Researcher: The binder covers a mostly helical surface of a Thermoplasma SCP2 domain-containing protein, where hydrophobic side chains lie beside polar ones and lysines.

The target is: MILYFTMGSKELINEMVSKVNEKDLSGIANAEKIVSIALSDAKPFTIIIKNGKIQLTDETPEKADATVKCSDQTLSDIITGKLNAFSAFMSGKVTVSGDLFFVQKIISVIGKTR

The starting minibinder, 92 residues long, is: SRAATKKLEAGLIYLDAYLDNGDGPDYKEVKGNVAVLARKFKEVAGDDELVAQSQKDLSAIPDSSPDAELEKLILAAVARLKVVLDRLKAAQ

The two are predicted to dock like this:
Amino acid sequence: MILYFTMGSKELINEMVSKVNEKDLSGIANAEKIVSIALSDAKPFTIIIKNGKIQLTDETPEKADATVKCSDQTLSDIITGKLNAFSAFMSGKVTVSGDLFFVQKIISVIGKTR
Amino acid sequence: SRAATKKLEAGLIYLDAYLDNGDGPDYKEVKGNVAVLARKFKEVAGDDELVAQSQKDLSAIPDSSPDAELEKLILAAVARLKVVLDRLKAAQ
Repeated sequence: MILYFTMGSKELINEMVSKVNEKDLSGIANAEKIVSIALSDAKPFTIIIKNGKIQLTDETPEKADATVKCSDQTLSDIITGKLNAFSAFMSGKVTVSGDLFFVQKIISVIGKTR
Repeated sequence: SRAATKKLEAGLIYLDAYLDNGDGPDYKEVKGNVAVLARKFKEVAGDDELVAQSQKDLSAIPDSSPDAELEKLILAAVARLKVVLDRLKAAQ
């Protein structure tokens, strides 16, 4: 039996983050930010940016610098390039609260691994 | 409406972040994003001349243009849309 795990957005982002070129991290090298990911149909997770690294955790932060809300499929499509992040934001498929500027920077960094 | 104007402003913030990414933004992608934003501006602002000029400039420049030319037109379009945003905010 072949078990097809639906590769969720967290697993996709983990994989892509492992491929991020050291040079592409320069824009966040001194940043300390916490981005909460609230999925409508999957387990939430958190992106931690610290010491020039991007790490993911299932722990719920007490406070976040930004919160991204969407479906798991929407986030997966954005990260893989199937859906333009800006178009999704403008159409309301993704809601962002808090540090919008930094959220775009993170999406751009991750997207370079495509 | 005020909600529509806030969405346009948030869109400009997103584009500013993407352009501020000094590791070399994908200018073809940015051009496409500014075109999406300009269309949203037209839906809210109507026949504003700065929106029309932005749409015209973005549609006229080929995606294959040098990055410097794309950047120049993108920055000009963004600047025009920021003026339109100010007009919308003043009217509300």

Modeller: All structures and outcomes here are computed predictions, with no experimental confirmation. Mutations are always in the binder, and the residues they contact belong to the target.

Researcher: Take Ala17Leu+Glu29Thr. Ala17, in the binder's first helix, rests against target Phe101 and Gln104, while Glu29, in the second, grazes Asn84. What happens?

Modeller: Computed binding goes down, so the start remains the running best. No reliable bound arrangement emerges. Leucine may crowd a spot that suits alanine, but either mutation could be responsible.

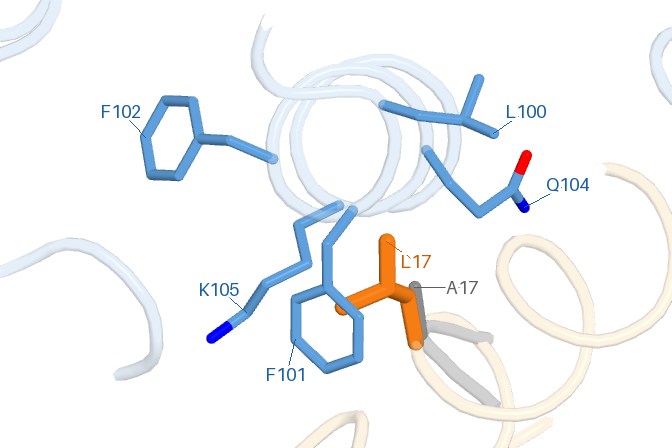
Ala17Leu is overlaid on the earlier pose, with the old side chain gray, the new one orange, and target residues, including Phe101 and Gln104, blue. Here and below, any dashes link polar atoms that lie close in one sampled model; the text goes by what most predictions agree on, which may be fewer bonds.

Researcher: What about Ala10Gly? Ala10, in the first helix, lies against Phe89.

Modeller: The predicted effect is large and positive, making this the running best. Gly10 only brushes Phe89 and Leu100, while binder Tyr18 gains a backbone hydrogen bond with Gln104. Glycine usually destabilizes helices, but losing the methyl group may let this one settle differently on the target.

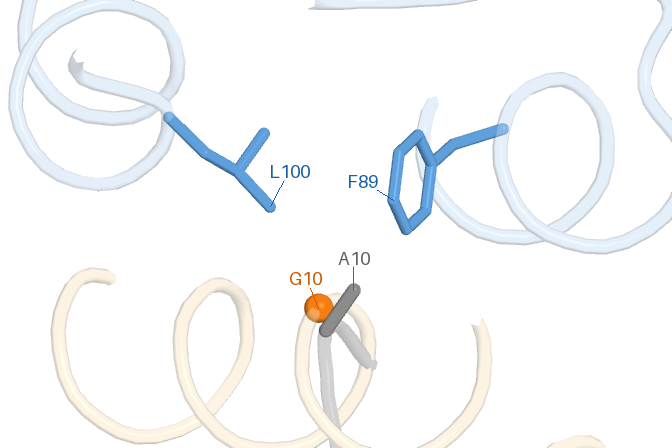
Ala10Gly is shown with target Phe89 and Leu100.

Researcher: With Gly10 kept, how does Ile13Met+Asn33Val fare? Ile13 touches Leu100 and Phe101; Asn33, in the second helix, hydrogen-bonds to Asn84 and touches Phe86.

Modeller: Computed binding drops sharply, and the binder's placement becomes uncertain. Valine cannot make that side-chain hydrogen bond, and methionine is more flexible than isoleucine, so both might contribute.

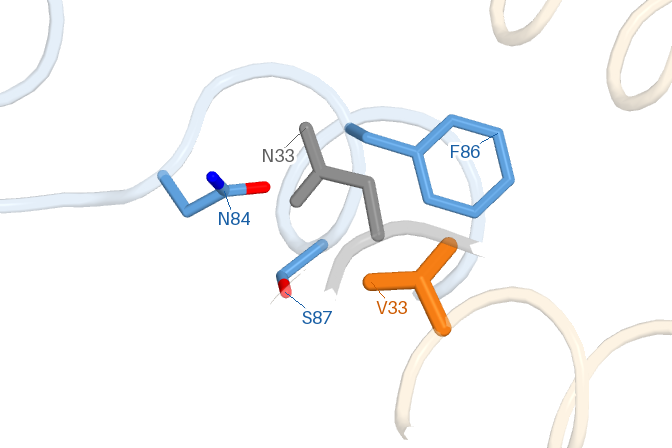
Asn33Val is shown with target Asn84, Phe86 and Ser87.

Researcher: And Gly10Phe+Val36Ile? Gly10 skims Phe89 and Leu100, and Val36, in the second helix, meets Phe86.

Modeller: The predicted effect is strongly negative. Phe10 presses against Phe89 and Leu100, and Ile36 reaches Met90 as well as Phe86. Despite the added contact, the rigid ring may prop the helix out of position.

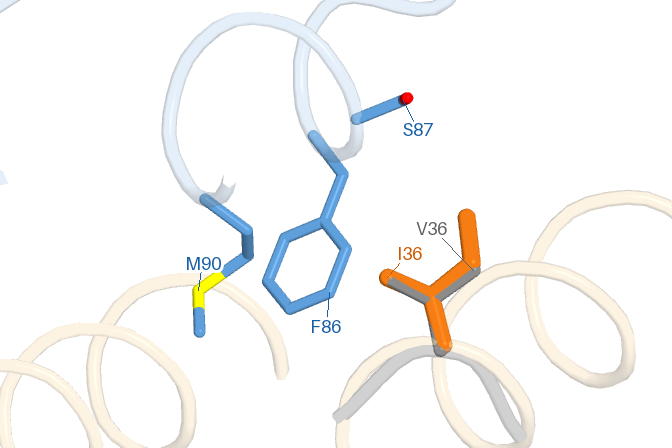
Val36Ile is shown with target Phe86, Ser87 and Met90.

Researcher: Consider Ile13Val+Leu15Phe, both in the first helix. Ile13 covers Leu100 and Phe101, and Leu15 leans on Phe86.

Modeller: Computed binding falls steeply. Val13 keeps only Leu100, and Phe15 hardly reaches Phe86. Binder Tyr14 gains a hydrogen bond to Gln104 while Tyr18 loses its own. Poorer hydrophobic packing is the likely cost.

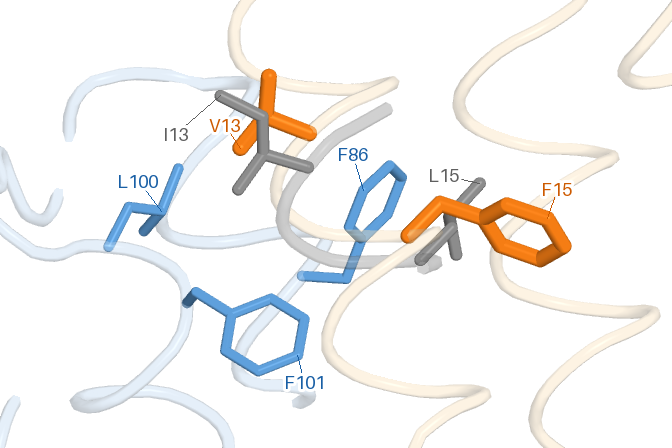
Ile13Val+Leu15Phe is shown with target Phe86, Leu100 and Phe101.

Researcher: What does Tyr18Asn+Val36Trp do? Tyr18 has both packing and a backbone hydrogen bond with Gln104; Val36 touches Phe86.

Modeller: Computed binding is about level, so the running best stays. Asn18 scarcely contacts Gln104, and Trp36 spans Phe86 and Met90. Binder Lys40 loses Met90, and Asp20 loses its salt bridge to Lys105. Gains and losses may cancel.

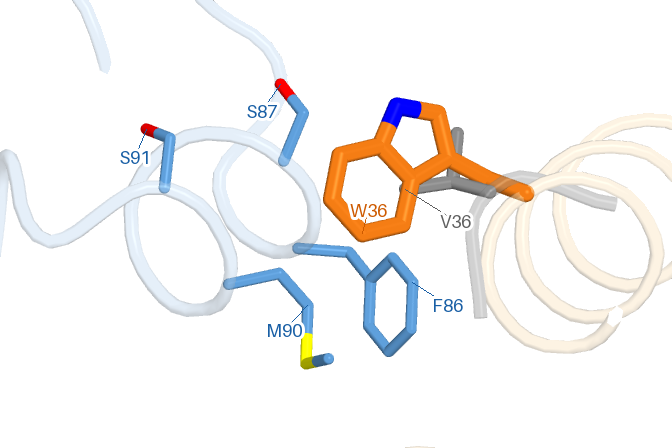
Val36Trp is shown with target Phe86, Ser87 and Met90.

Researcher: How about Tyr14Trp+Val36Leu? Tyr14, in the first helix, sits among Ala85, Phe86, Leu100 and Gln104, with Val36 against Phe86.

Modeller: Computed binding goes up, and both mutations join the running best. Trp14 keeps those partners and adds Phe89 and Ile107, Leu36 touches Phe86 and Ser87, and binder Ala17 gains Lys105. The larger side chains probably fill this mostly hydrophobic surface better, though their contributions cannot be separated.

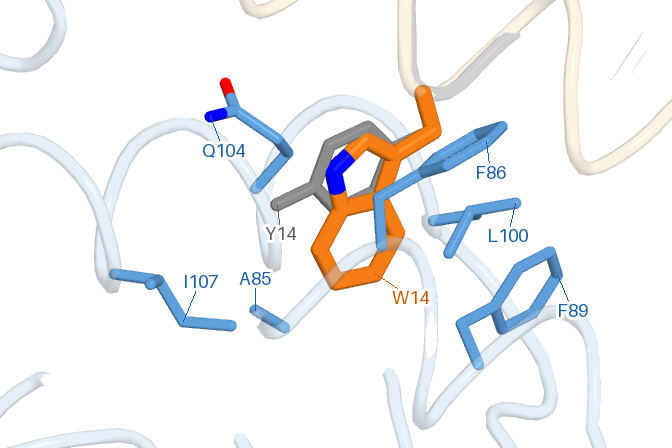
Tyr14Trp is shown among target Phe86, Phe89, Leu100 and Ile107.

Researcher: Then Trp14Phe alone? Trp14 contacts Ala85, Phe86, Phe89, Leu100, Gln104 and Ile107.

Modeller: The predicted effect is roughly neutral, and Trp14 stays. Phe14 gives up Leu100 and Ile107, and binder Tyr18 loses its backbone hydrogen bond. A smaller aromatic ring apparently suffices.

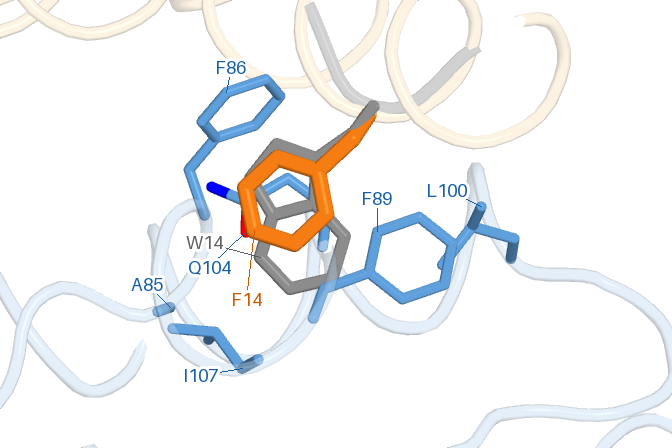
Trp14Phe is shown among target Phe86, Phe89, Leu100 and Ile107.

Researcher: What of Tyr18Asn+Asn21Asp? Tyr18 lies against Gln104 with its backbone hydrogen bond, and Asn21, in the following loop, hydrogen-bonds to Ser108.

Modeller: The predicted effect is positive, and this pair is carried forward. Asn18 just grazes Gln104, and Asp21 forms a salt bridge with Lys112. Target Lys105 loses its packing with binder Ala17 and its salt bridge with Asp20. The new charge pair plausibly outweighs these losses, although no variant isolates it.

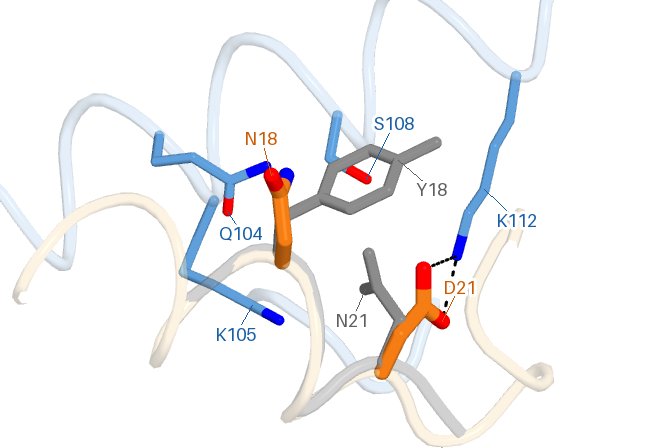
Tyr18Asn+Asn21Asp is shown with target Gln104, Lys105, Ser108 and Lys112.

Researcher: Leu15 and Asn33 both touch Phe86. What follows from Leu15Tyr+Asn33Tyr?

Modeller: A large fall in computed binding. Tyr33 still meets Phe86, but Tyr15 has no lasting contact, binder Leu36 loses Met90, and Asp23 stops packing against Lys112. Two bulky rings may fit poorly around Phe86.

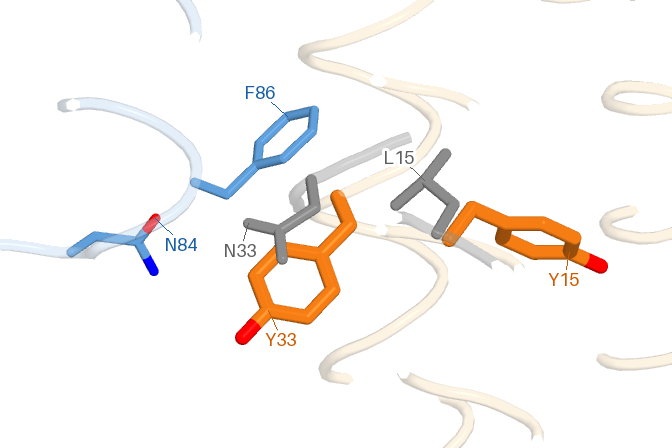
Leu15Tyr+Asn33Tyr is shown with target Asn84 and Phe86.

Researcher: And Trp14Phe+Ile61Val? Trp14 still reaches from Phe86 and Phe89 to Leu100 and Ile107, while Ile61, in a loop, has no consistent target partner.

Modeller: Computed binding hardly moves, and neither is kept. Phe14 again loses Leu100 and Ile107, and Val61 stays off the interface. Binder Asp16 gains Phe101 and Asp20 bridges to Lys105, perhaps offsetting contacts lost by Ala17 and Asp23.

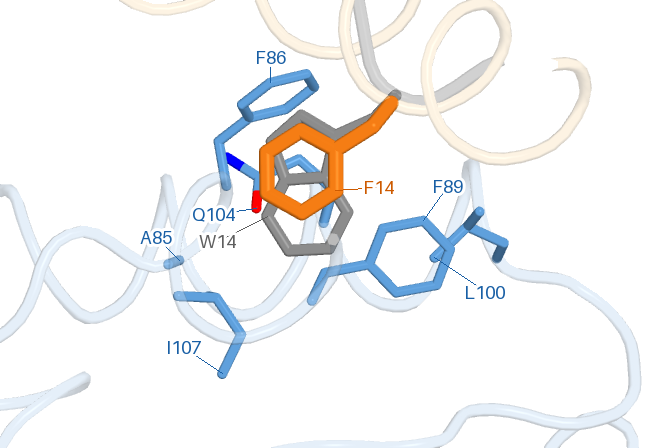
Trp14Phe is shown with target Ala85, Phe86, Phe89 and Gln104.

Researcher: Take Leu8Lys+Glu29Lys. Leu8, in the first helix, lightly touches Met90, as Glu29 does Asn84.

Modeller: The predicted effect is large and negative, with no dependable placement and thus no contacts to explain it. Added positive charge might be unfavorable near the target's lysines, or might disturb the binder's own fold.

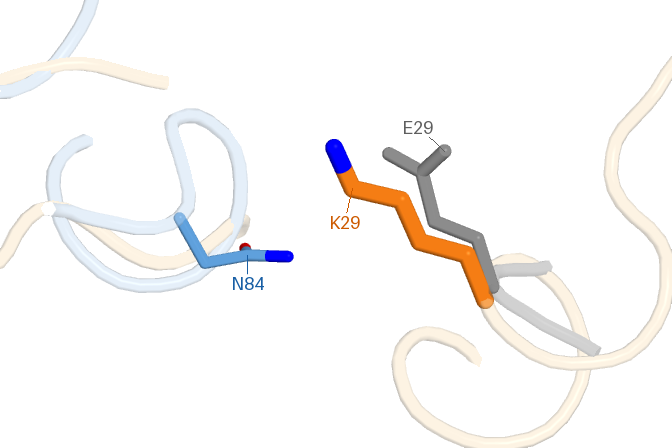
Glu29Lys is overlaid on the earlier pose beside target Asn84.

Researcher: How does Gly11Leu+Glu29Thr compare? Gly11, in the first helix, skims Phe86, Phe89 and Met90; Glu29 brushes Asn84.

Modeller: Computed binding goes down. Leu11 sits more firmly against the same partners, and Thr29 still brushes Asn84, but binder Lys7, Ala17 and Asp23 each lose an interaction. Leucine may wedge the helix away from the target.

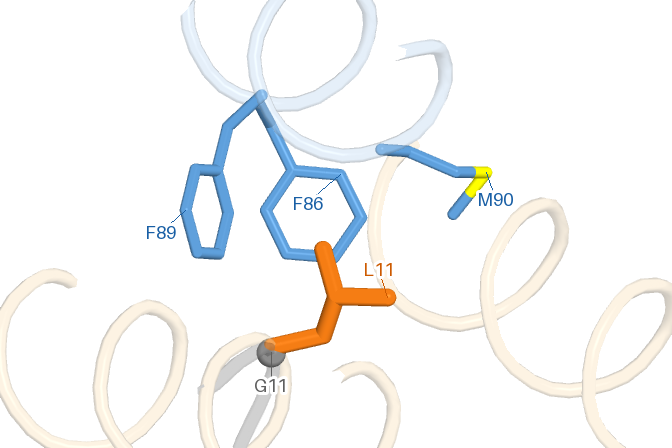
Gly11Leu is shown with target Phe86, Phe89 and Met90.

Researcher: What about Gly10Gln+Asn18Gln? Gly10 has only glancing contact with Phe89 and Leu100, and Asn18 with Gln104.

Modeller: There is little predicted change, so the running best holds. Gln10 lies against Phe89 and Leu100, and Gln18 restores packing and the backbone hydrogen bond with Gln104. Size alone therefore seems not to govern position 10; flexible glutamine may adapt where phenylalanine cannot.

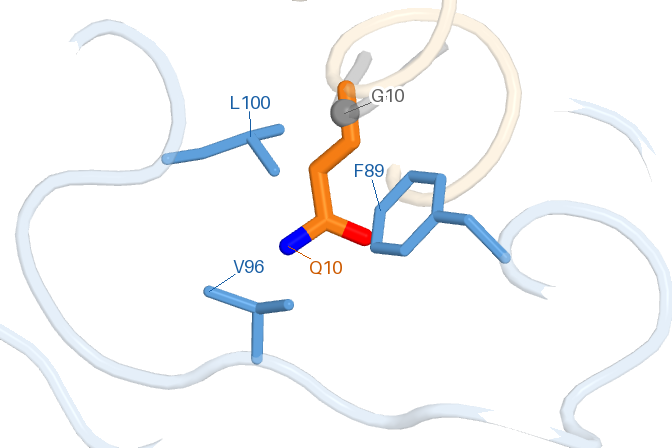
Gly10Gln is shown with target Phe89, Val96 and Leu100.

Researcher: Consider Lys7Arg+Leu15Lys. Lys7, in the first helix, hydrogen-bonds to the Phe89 backbone and lies along Phe89 and Met90. Leu15 touches Phe86.

Modeller: The predicted effect is negative. Arg7 retains only Met90, while Lys15 still meets Phe86. Losing the hold on Phe89 could matter, as could placing a charge beside the hydrophobic patch.

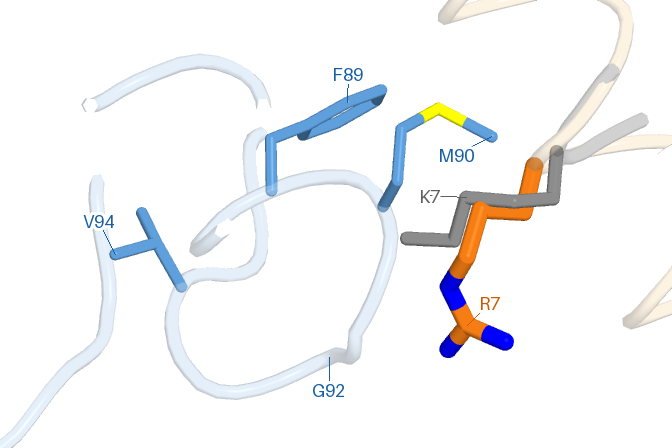
Lys7Arg is shown with target Phe89, Met90 and Val94.

Researcher: And Asn18Met+Asn33Asp? Asn18 grazes Gln104, and Asn33 rests on Phe86.

Modeller: Computed binding is essentially unchanged, and neither is adopted. Met18 makes packing and backbone hydrogen-bond contacts with Gln104, while Asp33 keeps Phe86 and hydrogen-bonds to Asn84. The contacts do not explain why these additions bring no gain.

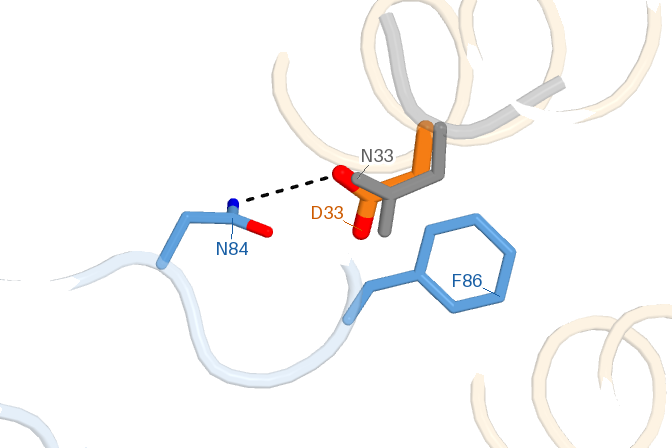
Asn33Asp is shown with target Asn84 and Phe86.

Researcher: Which design ranks highest overall?

Modeller: The one carrying Ala10Gly+Tyr14Trp+Tyr18Asn+Asn21Asp+Val36Leu. Its computed binding is far above the start's, and its interface is confidently predicted.

Its sequence is: SRAATKKLEGGLIWLDANLDDGDGPDYKEVKGNVALLARKFKEVAGDDELVAQSQKDLSAIPDSSPDAELEKLILAAVARLKVVLDRLKAAQ

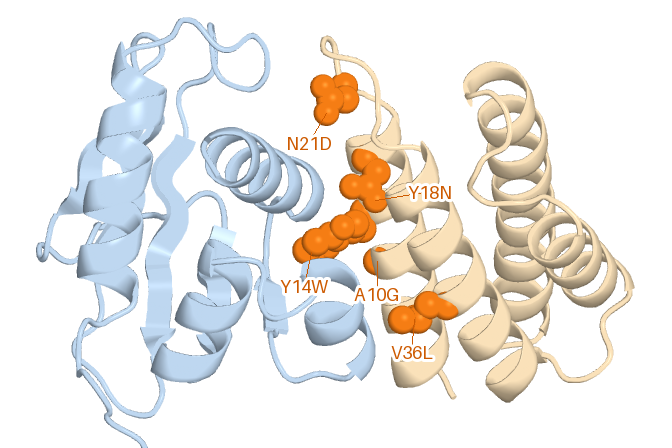
The final complex has the target pale blue, the binder pale orange, and side chains differing from the start as orange spheres.

Researcher: What does this target want from a binder?

Modeller: The predictions favor a close hydrophobic fit, centered on tryptophan or phenylalanine at binder position 14. Binder Ile13 and Ala17 cover the region of target Leu100 and Phe101, while Leu15, Leu36, Leu37 and Lys40 cover target Phe86 and Met90 between them. At the edges, binder Lys7 holds the Phe89 backbone, and acidic Asp21 and Asp23 pair with target Lys112. Glycine is strongly favored over alanine at position 10, position 18 is permissive, and position 33 accepts asparagine or aspartate.

The cautions come from paired mutations, so individual blame is uncertain. The predictions disfavor phenylalanine at 10, leucine at 11 or 17, and valine or tyrosine at 33. They also favor keeping Lys7, Leu8, Ile13, Leu15 and Glu29, since every variant replacing one of them ranks lower.